A nanobody against a Leviviricetes coat protein

The starting design is a nanobody that meets its target, a Leviviricetes coat protein, with CDR2, CDR3 and part of its framework. Its structures and all the binding effects that follow come from computation, not measurement. Residues are numbered sequentially along each chain, not by an antibody scheme.

Target sequence: MLGNTLTFTVNGSAVTLTRIRDDNYSSEYRLRTTTDEYRAFVRNSNYADKKRPGRSVDRHQIEFTREVFPVAPATVSFIRKSYLTLENDKGDSVTEPVFMASALCNAATASTNALLTSVINNEA

Starting nanobody: EVQLVESGGGQVETGGSLRLSCQASGSTSSIDVTAWFRQRPGKEREFVATILIKSGSATYGSSVKGRFTISRDNAKSTVYLQMNSLKPEDTAVYYCYADNYKDFSWGQGTQVTVSS

In silico complex, binder last:
């Protein structure tokens, strides 16, 4: 079972979210202030792969979301979401998929977020 | 809507103890979690401790673990922070925070000052 808090460092500032809901396979975390709301979700599920009959796939997701409330005269919030999804075939190693996810995250943030910055500017 | 009022702050010597209270009023039966945060002079607000109201499960920030204890009294709609072995770096305004899937609330804060 995940702990009662998750902490994310957003541009050098620590943001600690507290768990507000959970079930056997998911958790939801939140911190809400007068200026913004952070949410995080952890979800675990599975599905049958239609392209590979007999294969079940485990799916794992971490979501981190921030809503930035409007400051007058603005009336509409900005929403920022990021997801990390891991999928592994049922019965496979539970360490090798983690190495794949780690490699993706490292590449995304390398060289002061160079890849993330390129992608958000619609480079492919 | 939930309103939170902190109390129990004050001045204490290094090594001393204080007990903070956070009393909730309003729609208190819907609260899922209560937490303490603090803001030291010139610093950003930082996490201190949290308690899940239903189970009583508690979690602490690394700087206070072993010295602070969070607890609740659901009959009084009150959450406590017992602060032992206080240090000058514990000097801060302490804020209570309550949350559910619908609403949240912050208290106005209570000052804790730890003198050498």
């Amino acid at each position: 079972m995940l702990g009662n808090t998750l902490t994310f460092t957003v541009n050098g500032s620590a943001v600690t979210l507290t768990r507000i809901r959970d079930d056997n396979y998911s958790s939801e975390y939140r911190l809400r202030t007068t200026t913004d709301e952070y949410r995080a979700f952890v979800r675990n599920s599975n599905y049958a792969d239609k392209k590979r009959p007999g294969r079940s796939v485990d799916r794992h997701q971490i979501e981190f979301t921030r809503e930035v409330f409007p400051v007058a005269p603005a009336t509409v919030s900005f929403i920022r979401k990021s997801y990390l999804t891991l999928e592994n075939d049922k019965g496979d190693s539970v360490t090798e998929p983690v190495f794949m996810a780690s490699a993706l995250c490292n590449a995304a943030t390398a060289s002061t977020n160079a890849l993330l910055t390129s992608v958000i500017n619609n480079e492919a | 809507e939930v309103q939170l009022v902190e109390s129990g702050g004050g001045q204490v010597e290094t090594g001393g103890s204080l007990r903070l209270s956070c009393q909730a009023s309003g729609s208190t039966s819907s609260i899922d979690v209560t937490a303490w945060f603090r803001q030291r002079p010139g610093k950003e607000r930082e996490f201190v401790a949290t308690i899940l109201i239903k189970s009583g499960s508690a979690t602490y920030g690394s700087s206070v673990k072993g010295r602070f204890t969070i607890s609740r009294d659901n009959a009084k709609s009150t959450v406590y922070l017992q602060m032992n072995s206080l240090k000058p770096e514990d000097t801060a305004v302490y804020y209570c925070y309550a949350d559910n899937y619908k609403d949240f609330s912050w208290g106005q804060g209570t000052q804790v000052t730890v003198s050498s």

The nanobody lies mostly across the target's strands. In CDR2, L52, S57 and T59 gather around the target's loop residue N4. In CDR3, D99 forms a salt bridge with target R30, Y101 rests against target R21, and F104 against target R32 and T33. The binder's F37, Y97 and W106 pack on target L31, while framework residues E44 and F47 reach target S13, T5 and T16.

What does S57→F do, where the CDR2 serine hydrogen bonds to target N4? It is predicted to weaken binding greatly, and no reliable pose emerges. Phenylalanine cannot make the side-chain bond, and its ring may be too large here.

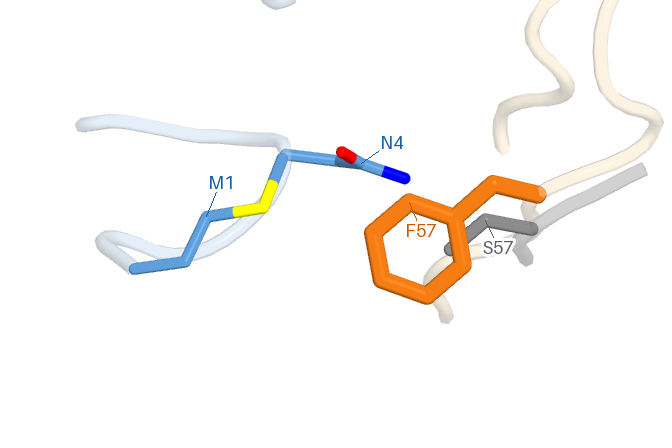
S57→F near target M1 and N4, with the old side chain gray, the new one orange and target residues blue. These views use one predicted model apiece and draw its polar contacts as dashes; only those that persist from model to model count as bonds in the text.

How about L52→Q, replacing a CDR2 leucine that lies against target N4? Predicted binding is improved, and this becomes the best design so far. The glutamine hydrogen bonds to the backbone of target R19, so the gain probably comes from pairing an amide with a polar group that leucine cannot engage.

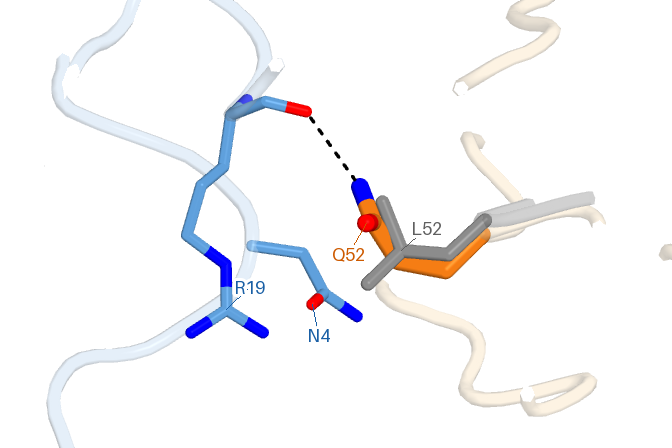
L52→Q with target N4 and R19.

In that design, CDR2's T50 packs against target T18, so what follows from T50→P? The design ranks far lower, with no dependable placement on the target. Proline restricts the backbone and removes its NH, which may distort the base of the loop.

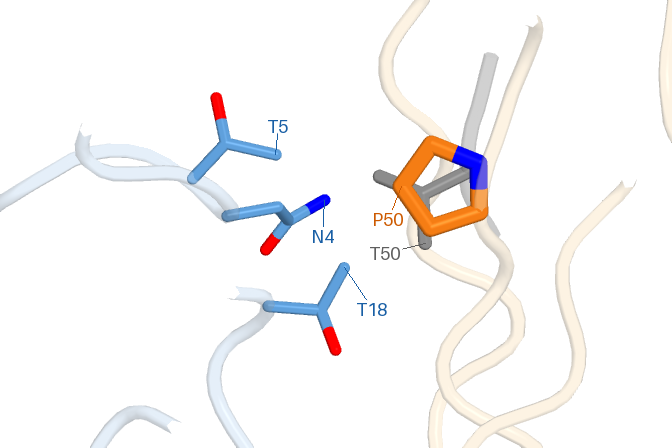
T50→P with target N4, T5 and T18.

CDR3's Y97 packs on target L31 and hydrogen bonds to the backbone of target R32. What happens with Y97→F? Predicted binding is sharply reduced, and the pose becomes uncertain. Only the hydroxyl has been removed, which suggests that its bond to the backbone is an anchor.

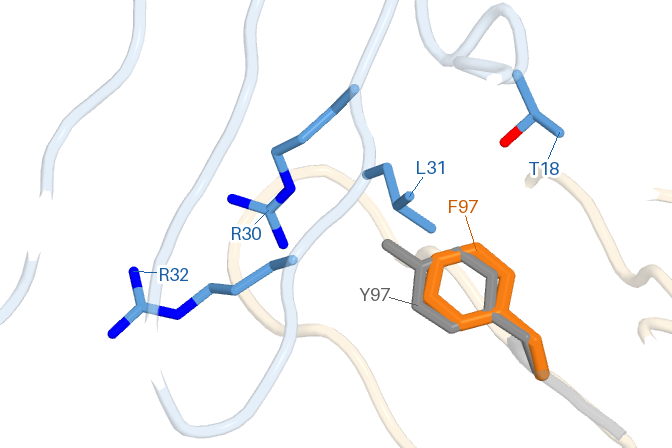
Y97→F laid onto the earlier design's pose, with target T18, R30, L31 and R32.

What of A58→L, at a CDR2 alanine that only grazes target N4? The modelled interaction gets weaker. Leucine hardly reaches N4 either, but elsewhere binder Q52 gains packing on target R19 and binder T50 loses its packing on target T18. The bulkier residue may be shifting the loop.

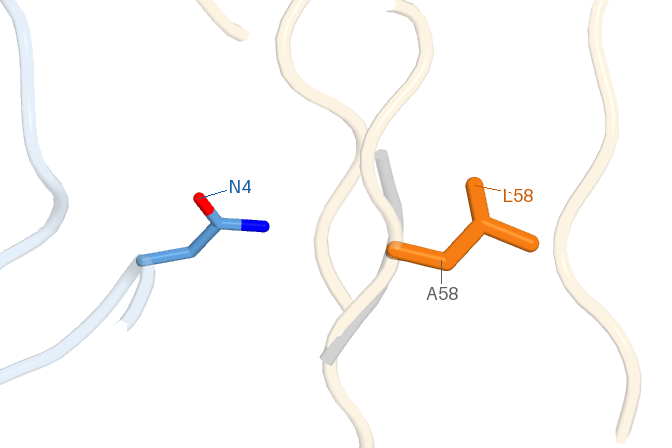
A58→L beside target N4.

How does Y97→S fare, in place of the tyrosine that holds target L31 and the R32 backbone? It ranks much lower and yields no trustworthy pose. Serine has a hydroxyl, but is probably too short to deliver it to the same spot or to cover L31.

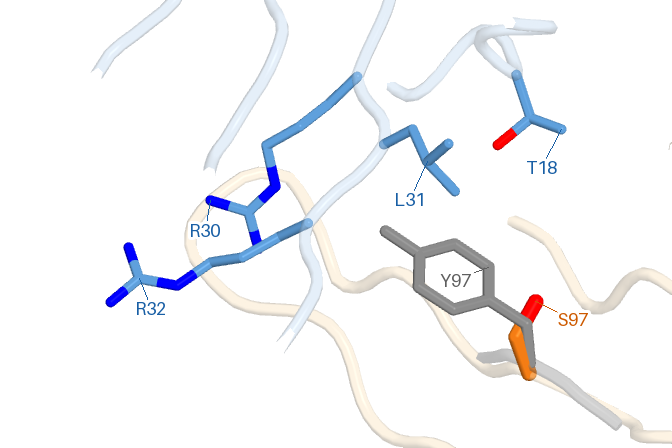
Y97→S laid onto the earlier design's pose, with target T18, R30, L31 and R32.

And T50→H, at the threonine resting on target T18? The modelled interaction gets far weaker, leaving the complex unresolved. Together with proline, this suggests a snug site that suits threonine's small, branched shape.

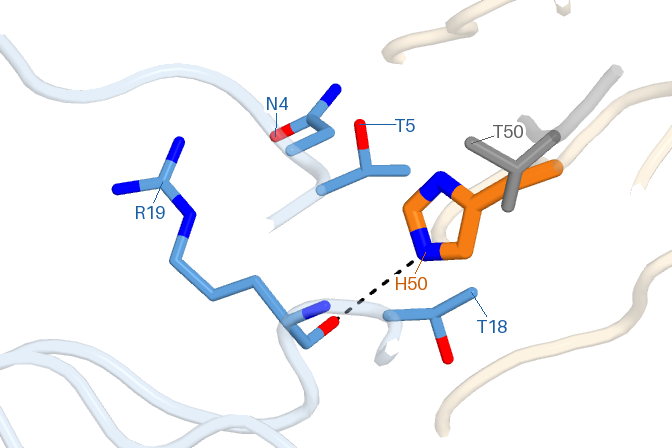
T50→H with target N4, T5, T18 and R19.

CDR2's T59 hydrogen bonds to target N4, so what does T59→H bring? A large drop in predicted binding follows, with no convincing pose. Histidine can also hydrogen bond, but its ring puts the polar atoms farther out, perhaps crowding N4.

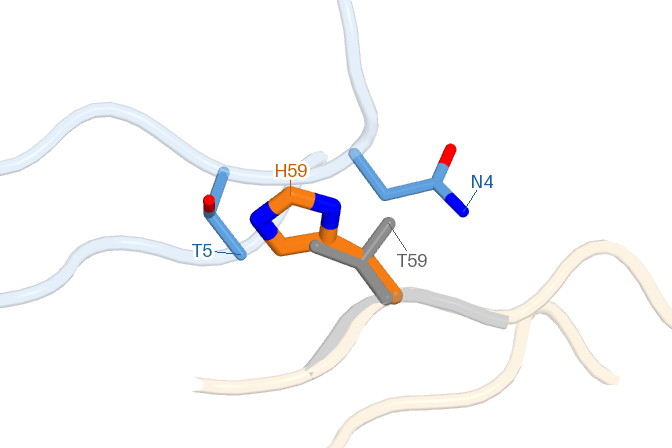
T59→H with target N4 and T5.

What about A58→S, at the alanine on the fringe of target N4? Predicted binding is essentially unchanged, and the alanine stays. Serine remains just as peripheral, and although binder S57 loses its backbone hydrogen bond to N4, that carries no evident cost.

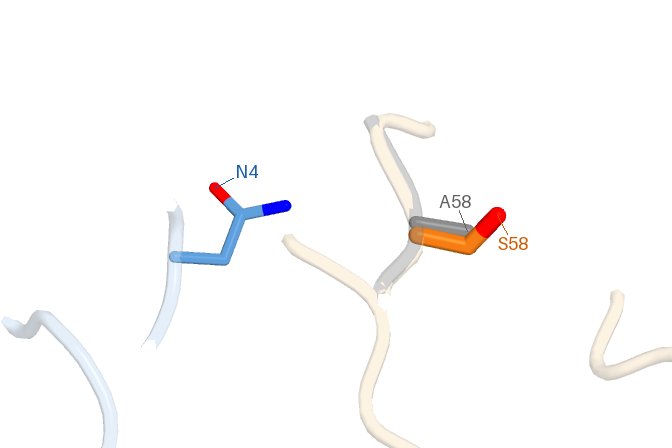
A58→S beside target N4.

In CDR1, D32 makes only glancing contact with target I20. What comes of D32→E? This edit is predicted to strengthen binding, and it joins Q52 in the best design so far. Glutamate keeps the charge and adds length, yet it too scarcely touches I20, so the contacts do not explain the gain.

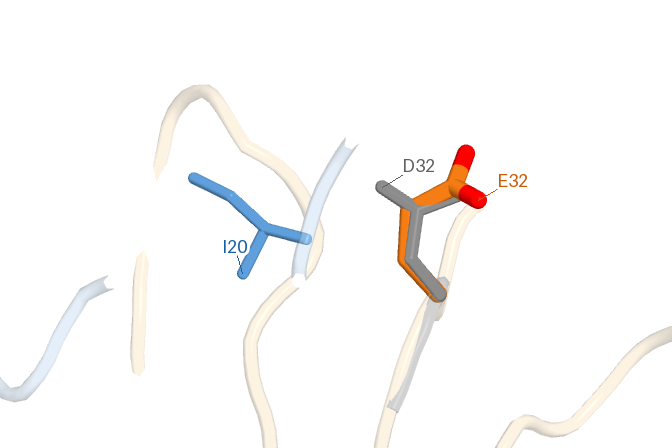
D32→E beside target I20.

What does F104→Y change, where the CDR3 ring lies against target R32 and T33? The modelled interaction gets stronger, and the edit is carried forward. Tyrosine retains that packing and hydrogen bonds to the backbone of T33. The likely benefit is a polar link added without giving up the ring.

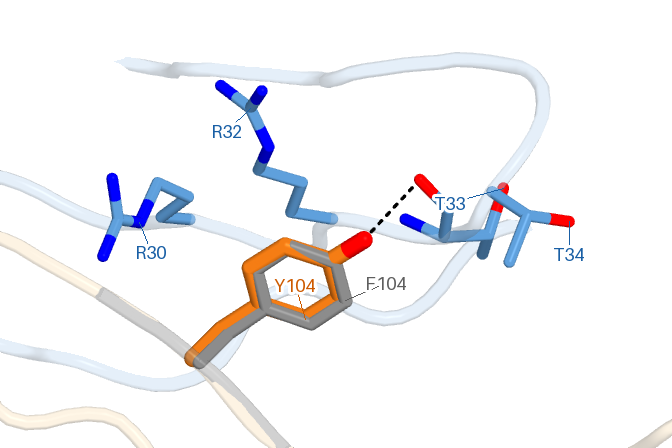
F104→Y with target R30, R32, T33 and T34.

With Q52, E32 and Y104 in place, how does A58→T do at the alanine that skims target N4? It ranks about level and is not kept. Threonine also stays at the margin, so this position seems to accept small side chains without profiting from them.

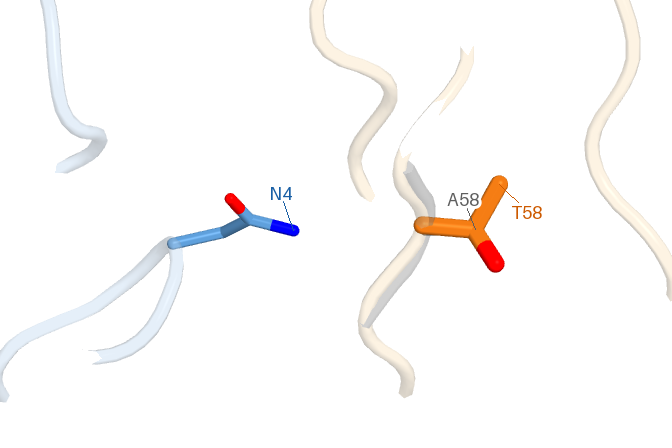
A58→T beside target N4.

And A35→S, at a CDR1 alanine that just brushes target T18? Predicted binding holds about steady, and alanine is retained. The serine is barely in contact either, and its hydroxyl apparently finds no partner on the target.

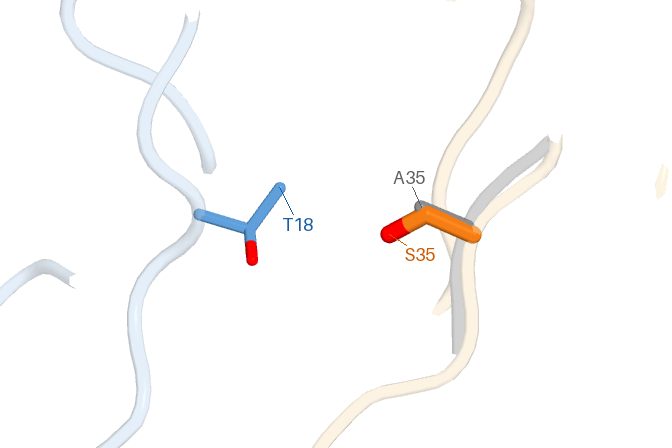
A35→S beside target T18.

What happens with Q52→W, replacing the glutamine bonded to the backbone of target R19? The design ranks far lower. Tryptophan packs against target R19, R21 and D22, but the hydrogen bond is gone. Covering more of this charged surface seems a poor substitute for a well-placed amide, and the bulk may itself be a strain.

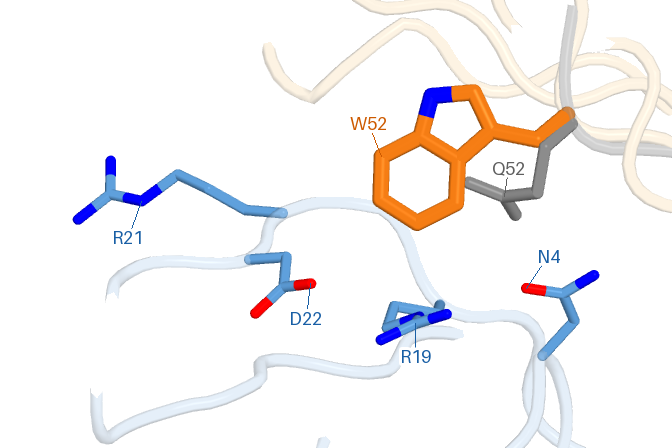
Q52→W with target N4, R19, R21 and D22.

CDR1's V33 packs on target T18, so how does V33→S compare? Predicted binding is reduced. Serine trades the packing for a hydrogen bond to T18. That bond must compete with water, and it probably repays less than valine's nonpolar contact.

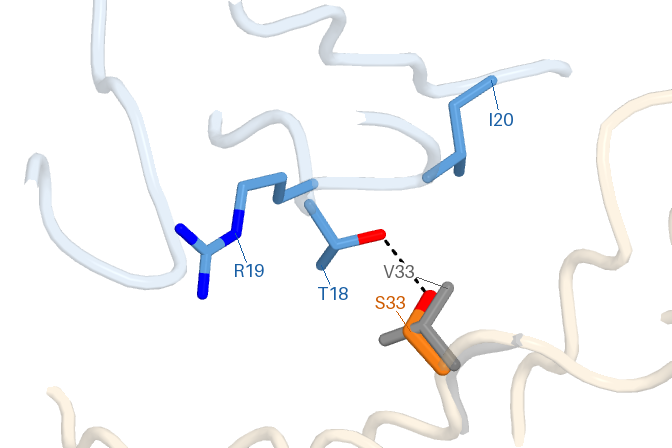
V33→S with target T18, R19 and I20.

CDR3's Y101 now packs on target I20, R21 and E28, hydrogen bonds to R21, and bonds through its backbone to target R30. What does Y101→F do? The modelled interaction is about as strong as before, and tyrosine stays. Phenylalanine keeps only the R21 packing and the backbone bond, which suggests that the lost contacts contribute little.

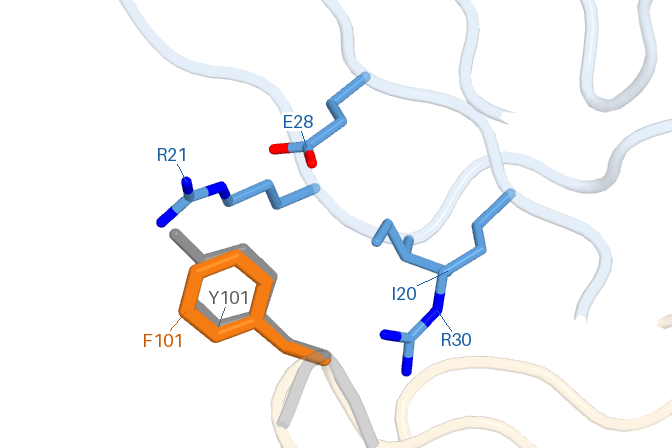
Y101→F with target I20, R21, E28 and R30.

What of Y104→D, where the tyrosine covers target R32 and T33 and bonds to the T33 backbone? It is predicted to weaken binding severely, and no credible pose is found. A negative charge near an arginine can be useful, but short aspartate probably cannot replace the broad surface that both phenylalanine and tyrosine provide.

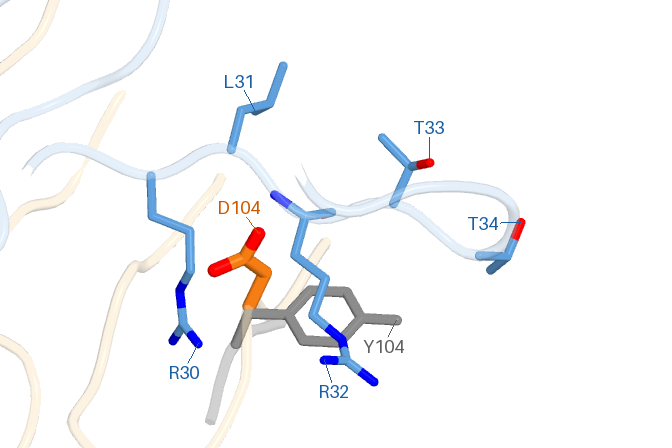
Y104→D laid onto the earlier design's pose, with target R30, L31, R32, T33 and T34.

How does Y97→F behave now that E32 and Y104 are present, with Y97 still engaging target L31 and the R32 backbone? Once again the design ranks far lower and lacks a settled pose. The gains elsewhere apparently cannot make up for the missing hydroxyl.

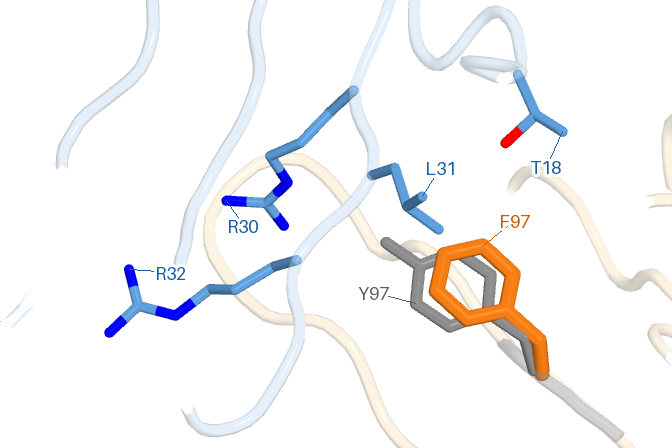
Y97→F laid onto the earlier design's pose, with target T18, R30, L31 and R32.

And Y97→Q, at the same contact with target L31 and R32? Predicted binding falls steeply, and the placement is again unreliable. Glutamine can hydrogen bond but lacks the ring and its reach. Taken with phenylalanine and serine, this implies that the site needs ring and hydroxyl together.

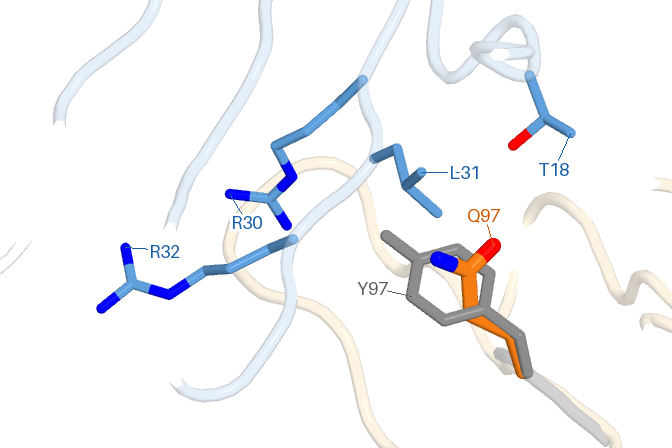
Y97→Q laid onto the earlier design's pose, with target T18, R30, L31 and R32.

The best design overall carries D32→E + L52→Q + F104→Y. It ranks far higher than the start, and its interface is predicted with confidence.

Final nanobody: EVQLVESGGGQVETGGSLRLSCQASGSTSSIEVTAWFRQRPGKEREFVATIQIKSGSATYGSSVKGRFTISRDNAKSTVYLQMNSLKPEDTAVYYCYADNYKDYSWGQGTQVTVSS

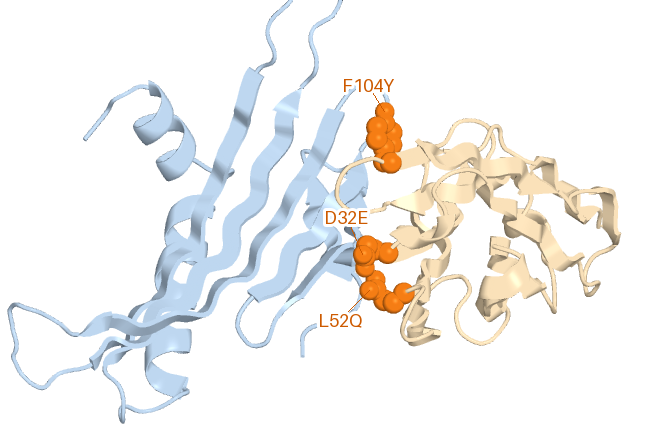
The whole final complex, with the target pale blue, the binder pale orange and the side chains that differ from the start as orange spheres.

What does this target want from a binder? The predictions favor side chains that reach its backbone: tyrosine at binder position 97 for target R32, tyrosine at 104 for target T33, and glutamine at 52 for target R19. They favor small hydroxyl residues, S57 and T59, around target N4, and the compact packing of V33 and T50 against target T18. Glutamate is preferred to aspartate at binder position 32, for reasons that remain unclear. Binder position 101 accepts tyrosine or phenylalanine, and 35 and 58 tolerate the small replacements tried.

The modelled interface also rests on binder D99's salt bridge and D103's backbone bond to target R30, on binder F37 and W106 against target L31, and on binder E44 and F47 along the target's strands, though no edit tests these. The predictions argue against bulky residues or proline in CDR2, against giving up the ring at 104 or the packing at 33, and against every replacement tried for Y97.